Q: The target is D,D-heptose 1,7-bisphosphate phosphatase from Gammaproteobacteria.

Target sequence: MNANKALFLDRDGVVNIDHGYVYEPEKFEFVPGVFQACKAFVDAGYKLIIVTNQSGIGRGYYNEADFNALTHWMIAQFNQHNVRVTDVYFCPHHPKNAQPNYLKECDCRKPAPGMLLQGIKEHNIDPAQSIMVGDKISDMQAASAASIATRVLVRSGQRFEMSVIESAHHVCDSLADLPHILLPQ

Starting minibinder: MKKIEEYDFLILEKLKNGFVRIYDEEGNLLDEDPDGTLPEDPITLEEAKEILRKRGISESNYVVRQ

The two are predicted to dock like this:
């Protein structure tokens, strides 16, 4: 049985513009070129998996139902562009600033690798053939802890210090650039 | 990242929803420091000011923008 390869994506700053605590479709703004880029990877045999910290849930600014509704809407937008999203993993916890049910030191909040490890297990993913795309050091650290071979930083989200660049194999402006860098011409 | 009180000047950027993020003068997000007290996530302006006050950072050493 052959293991699968995955394109693991952070959501905020990679898939959508990071406006902060985005939980409503009307405020969800796709990064330009995301559908085309994701389609290129899916067509090349990658499973597309989103892994996102969502501490706004734990902090009480929105709830899991809000996140689920937004996620279903987002997946429908991908489907309209013929892009299959294999799965979406999220972490609603925070170790210091959360309502009681969400207040904990968990294994899933990036930089911990739990969401990536769960995706790897559930979808039979080979991390040695897989890619993580994020906009923050915590994305790179989670990917490294999950043994994901290719780590990509994008500039479509938060700006990062020079030292963060050393944690990645590639740095590019957005997901739109990535097929040209990582896929056969 | 160095400790937040080691920065000469900070920018508290106000988001449309009224929350803020803390940046250095170059526009880099200051989302976690070695002490682990600065949250990655947006926080209220009052929460941000209290964190900075507790770290000994004077109001003359930061600005609230947008």

A: All the structures and outcomes here are model predictions, and none has been checked by experiment.

Q: What happens with N17→R and G27→N in the binder?

A: The pair is predicted to be neutral, so the parent sequence stays. R17 keeps a hydrogen bond to the backbone of target G20 and reaches target Y21 and Y23, but brings its positive charge near target K27. N27 packs against target R159. The binder shifts and loses hydrogen bonds to target D18, Q158 and E161, so gains and losses may cancel.

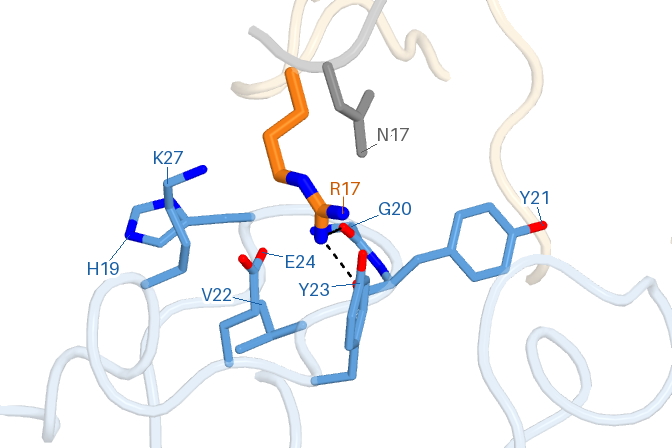
N17→R near target G20, Y21, Y23 and K27, with the old side chain gray, the new one orange and target residues blue. Throughout, dashed lines are the polar contacts of just the one model drawn; the text goes by what most predictions agree on, which may be fewer bonds.

Q: What about the loop swaps L29→F and E32→D?

A: This variant is a better predicted binder and becomes the parent sequence. L29 rested on target Q158; F29 also lies against K136, and its backbone hydrogen-bonds to that of R159. D32 meets target I137, where E32 had no stable partner. The broad ring may cover more of the long lysine and glutamine side chains, but neither swap can be credited alone.

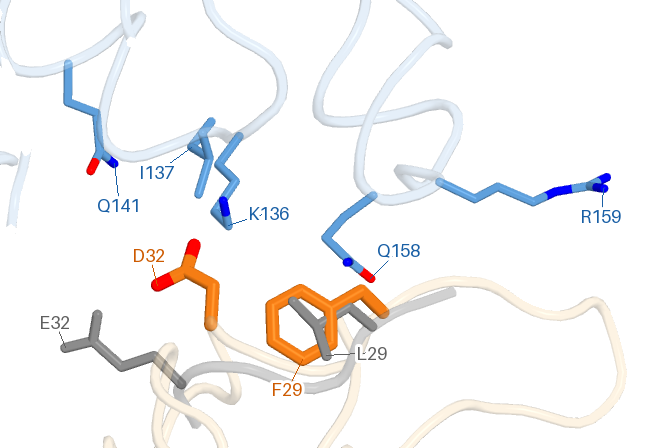
L29→F and E32→D with target K136, I137, Q158 and R159.

Q: How do N28→R and E47→Q fare together?

A: They rank far worse, with no reliable placement of the binder. In the parent, loop residue N28 hydrogen-bonds to target R159 and packs against E161, while helix residue E47 only grazes target R59 and N97. Both swaps add positive charge near target arginines, which could be the trouble, though this variant cannot separate them.

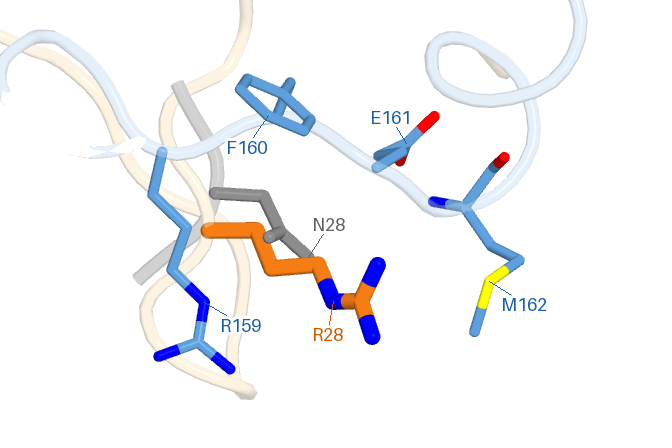
N28→R with target R159, F160 and E161, the variant overlaid on the parent's pose.

Q: And E40→Q?

A: It is predicted to be deleterious. Loop residue E40 forms a salt bridge with target R109, hydrogen-bonds to S138 and lies along K136. Glutamine is nearly the same shape but uncharged, and it merely brushes this site. The negative charge seems to be what seats the side chain among these basic residues.

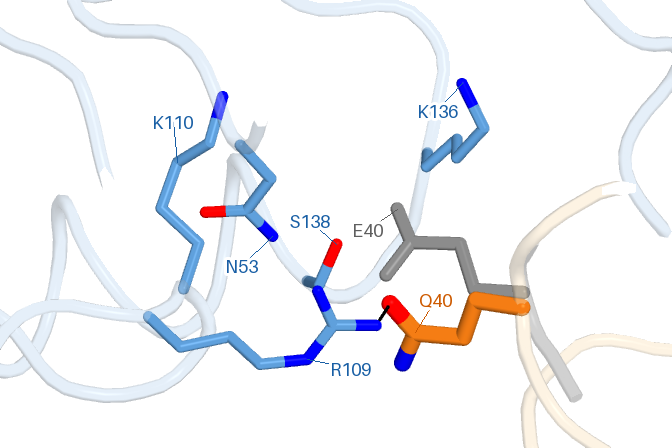
E40→Q among target N53, R109, K110, K136 and S138.

Q: What does D41→S do in the same loop?

A: It is predicted to impair binding severely. D41 makes salt bridges with target R59 and R109, hydrogen-bonds to S55 and packs against target Y21. Serine is shorter and cannot pair its charge with an arginine, and the variant has no dependable pose. That suggests the aspartate is an anchor.

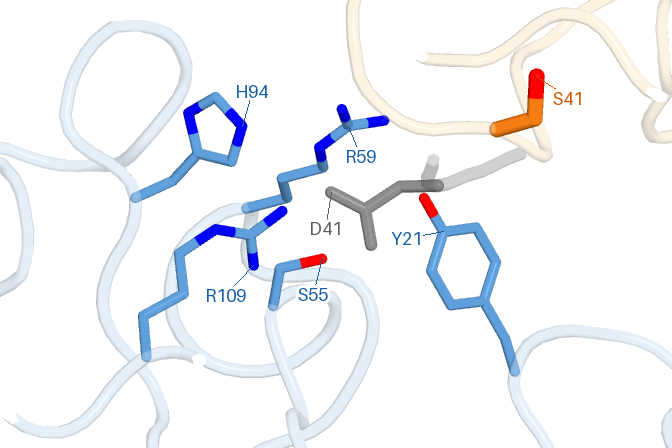
D41→S with target Y21, S55, R59 and R109.

Q: How does E40→V compare with the parent?

A: The variant is expected to be a weaker binder. Valine still touches target K136, and the backbone of binder G36 gains a hydrogen bond to target K96, but the links to R109 and S138 are gone. Nonpolar contact apparently cannot replace them.

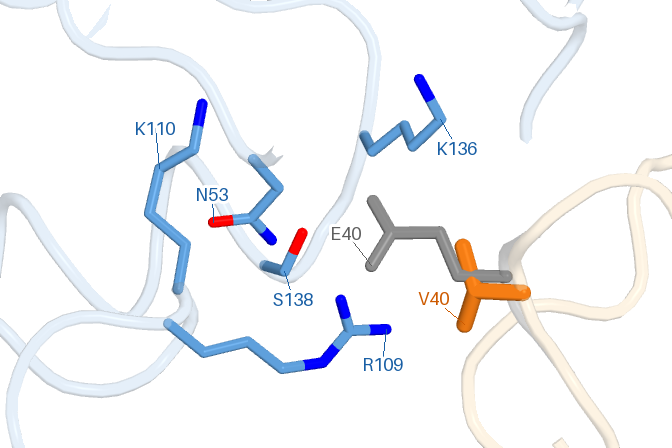
E40→V with target R109, K136 and S138.

Q: What is the effect of D31→M?

A: It ranks much worse, and no convincing complex emerges. Loop residue D31 hardly touches target K136 and I137, so direct contacts do not explain this. The aspartate may shape the binder's loop or complement the nearby positive charge.

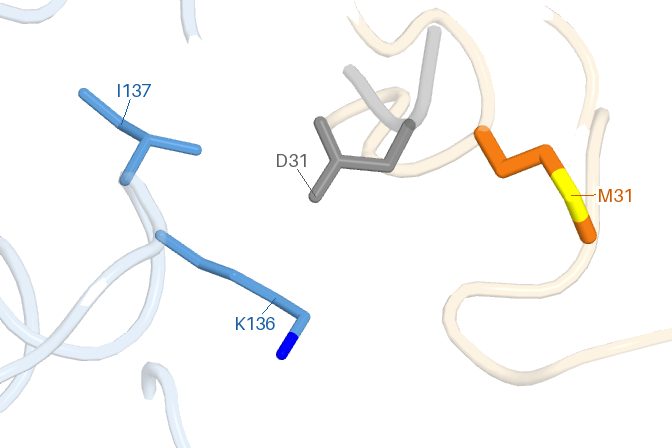
D31→M near target K136 and I137, the variant overlaid on the parent's pose.

Q: What about R21→Y, on the binder's second strand?

A: The swap is predicted to be beneficial and joins the parent sequence. R21 formed a salt bridge with target D18 and hydrogen-bonded to its backbone. The tyrosine gives up the salt bridge but both hydrogen-bonds to D18 and packs against it, while binder Y23 settles onto target Q158. A rigid ring with a polar tip may fit here better than a flexible charged chain.

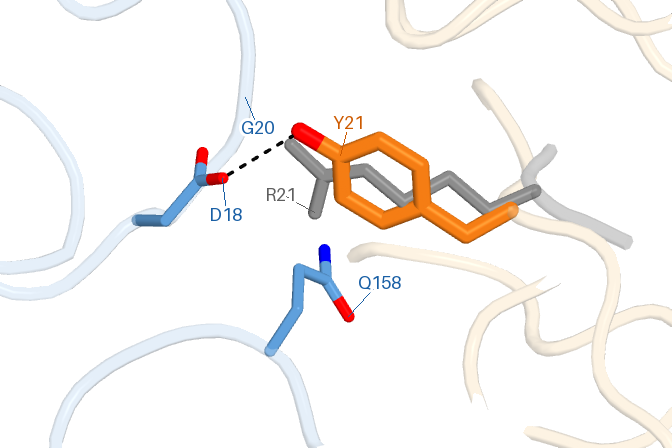
R21→Y with target D18, G20 and Q158.

Q: And P39→D?

A: This is predicted to improve binding greatly, and it is carried into the parent sequence. The proline barely reached target R59. D39 hydrogen-bonds to target H94 and forms a salt bridge with R109, and binder G36 regains its backbone bond to target K96. The loop now has acids at 39, 40 and 41, which probably suits this strongly basic patch.

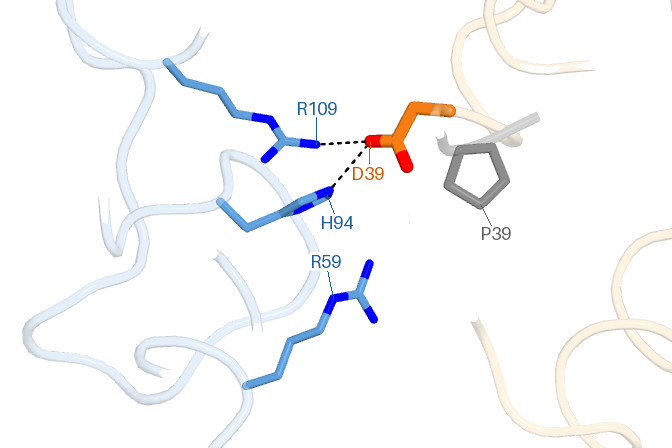
P39→D with target R59, H94 and R109.

Q: What does E47→Q do by itself?

A: It gives a much poorer predicted binder. E47 only skims target R59 and Y61, and Q47 has no lasting contact. Elsewhere, binder Y23 loses its hold on target Q158. So small a local change explains little, although longer-range attraction to R59 may matter. This swap could also account for much of the earlier result with N28→R.

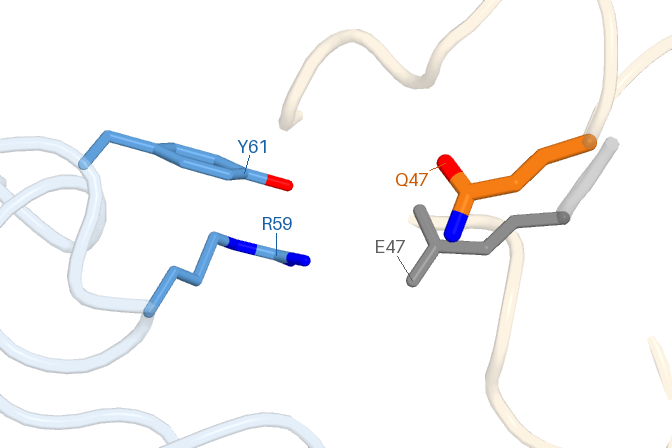
E47→Q near target R59 and Y61.

Q: How about E40→L with P42→M?

A: Together they rank far worse. In the current parent, E40 hydrogen-bonds to target N53 and S138 and lies along K136; leucine holds none of these. M42 keeps the proline's backbone bond to target Y21 and extends to S55, G56 and R59, but leaves G20. The lost polar contacts are a plausible cause, though either swap could contribute.

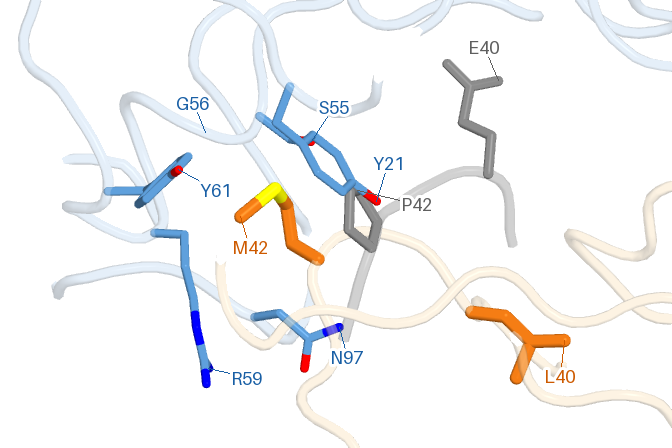
P42→M and E40→L with target Y21, S55, G56 and R59, the parent binder overlaid on the new pose.

Q: What follows from Y23→K on the binder's second strand?

A: The variant is expected to be a far weaker binder. Lysine still hydrogen-bonds to target Q158 but lacks the tyrosine's packing against it. The binder moves, and its F29 loses the backbone bond to target R159. The ring, beyond its hydrogen bond, seems to help hold this side of the interface in place.

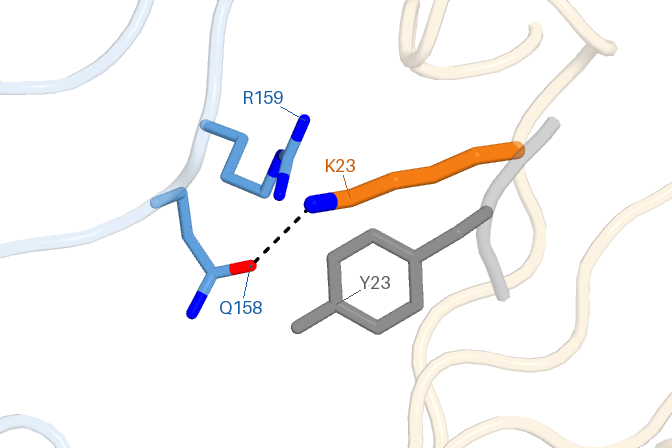
Y23→K with target Q158 and R159.

Q: And F29→L together with D39→T?

A: The pair is predicted to be strongly deleterious. L29 keeps contact with target K136 but loses Q158 and the backbone bond to R159. T39 hydrogen-bonds to target H94 and R109, yet cannot form a salt bridge. The result fits a need for the ring, the charge or both.

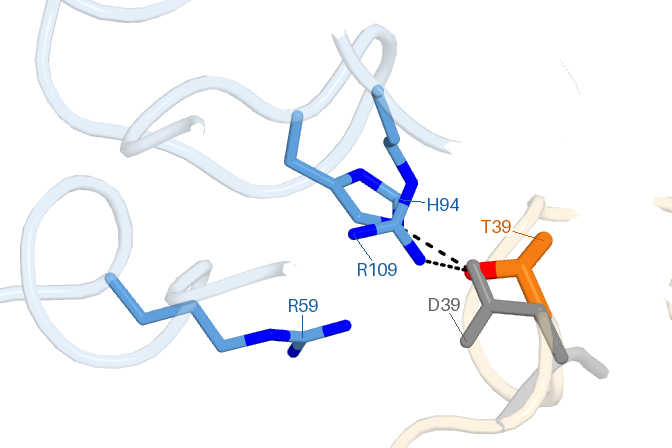
D39→T with target R59, H94 and R109.

Q: What about F19→M and E40→R?

A: This is a far poorer predicted binder, with a shifted pose. On the second strand, methionine packs against target Y21 and Y61 as phenylalanine did. R40 loses the bonds to target N53 and S138 and only grazes I137 and Q158. Repulsion from target R109 and K136 is a likely cause, but the methionine may share the blame.

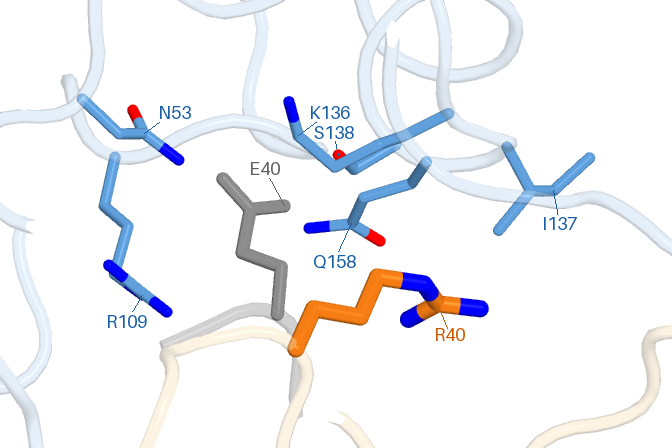
E40→R with target N53, R109, K136, I137, S138 and Q158.

Q: How does P42→M fare alone?

A: It ranks much worse. Methionine retains both the packing on target G20 and Y21 and the backbone bond to Y21, while binder Y21 stops packing against target D18. The contacts offer little explanation. Proline's rigid ring may hold the neighboring acidic loop in shape.

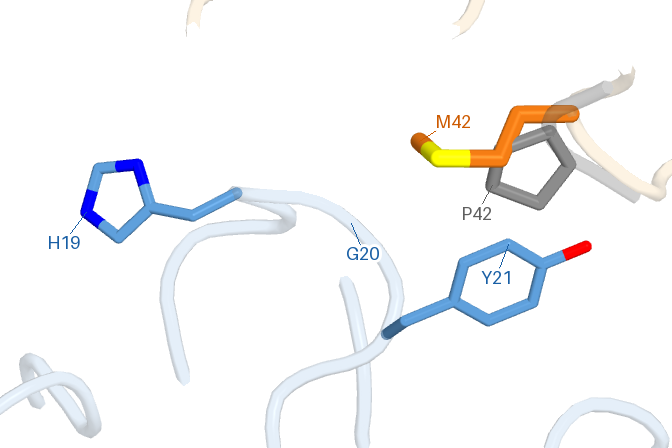
P42→M with target H19, G20 and Y21.

Q: What happens with F29→S and E40→F?

A: They are predicted to impair binding heavily. The small serine scarcely reaches target Q158 and loses K136 and R159. F40 packs against target K136 and I137 but cannot make the glutamate's hydrogen bonds. The binder shifts, and its D32 leaves I137. Either swap could be responsible.

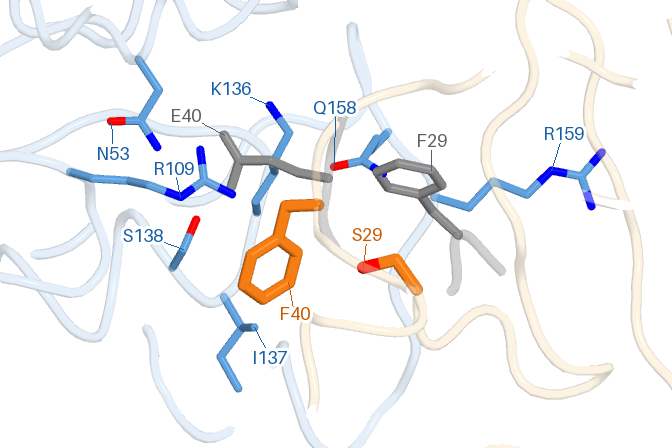
F29→S and E40→F with target N53, K136, I137, S138, Q158 and R159.

Q: And Y7→F?

A: This variant ranks worse. Loop residue Y7 makes only glancing contact with target E161. Without the hydroxyl that contact fades, as does the backbone bond from binder M1 to E161. The hydroxyl may help position the start of the binder chain, though the evidence is thin.

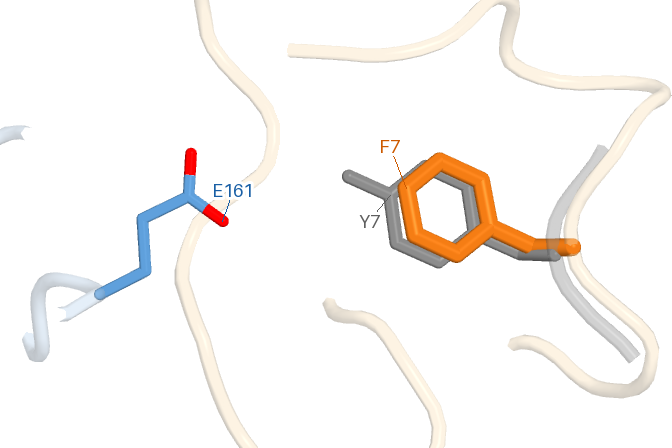
Y7→F near target E161.

Q: What does F19→I do?

A: It is expected to make a weaker binder. F19 packs against both target Y21 and Y61, whereas isoleucine reaches only Y21, and binder N17 loses its bond to target G20. The shorter, branched side chain seems unable to span the tyrosines.

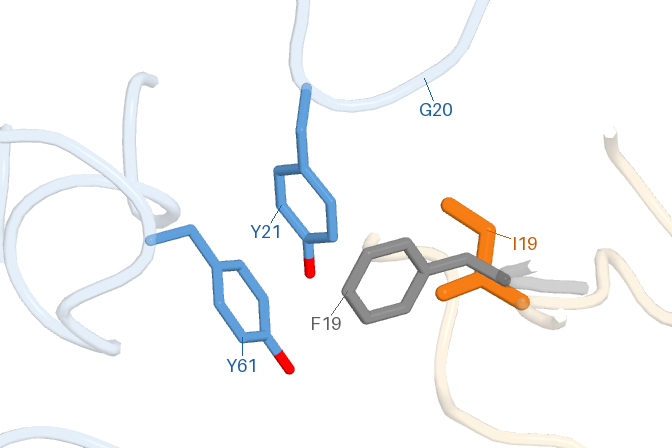
F19→I with target G20, Y21 and Y61.

Q: Which design comes out best overall?

A: The parent sequence carrying R21→Y, L29→F, E32→D and P39→D. It ranks far better than the start, and its interface is predicted with confidence.

Final sequence: MKKIEEYDFLILEKLKNGFVYIYDEEGNFLDDDPDGTLDEDPITLEEAKEILRKRGISESNYVVRQ

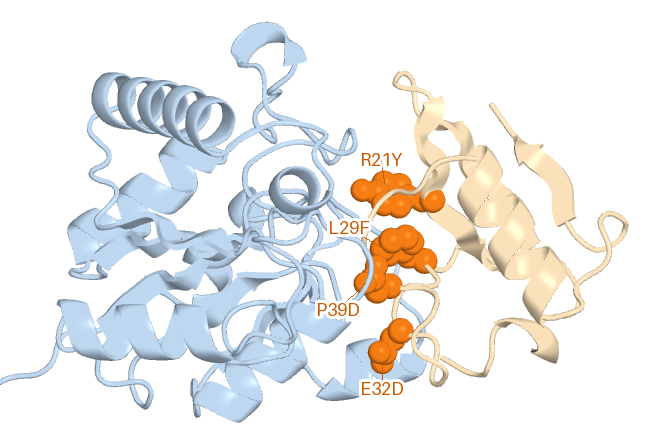
The final complex, with the target pale blue, the binder pale orange and side chains that differ from the start as orange spheres.

Q: What does this target want from a binder?

A: The predictions favor an acidic loop facing the target's basic patch: aspartate at binder position 39 for H94 and R109, glutamate at 40 for N53, S138 and K136, and aspartate at 41 for S55, R59 and R109. Proline is preferred at 42, against target G20 and Y21.

They also favor aromatic rings around that loop: binder F19 across target Y21 and Y61, binder Y21 on target D18, and binder Y23 on target Q158. Binder F29, against target K136 and Q158, and D32, against I137, are supported as a pair.

The changes to avoid, by these predictions, are neutralizing or reversing the loop's charges, trading its polar contacts for hydrophobic bulk, and replacing the rings with smaller or more flexible side chains. Binder D31, E47 and Y7 are also worth keeping, since swapping them is predicted to weaken binding even though they hardly touch the target.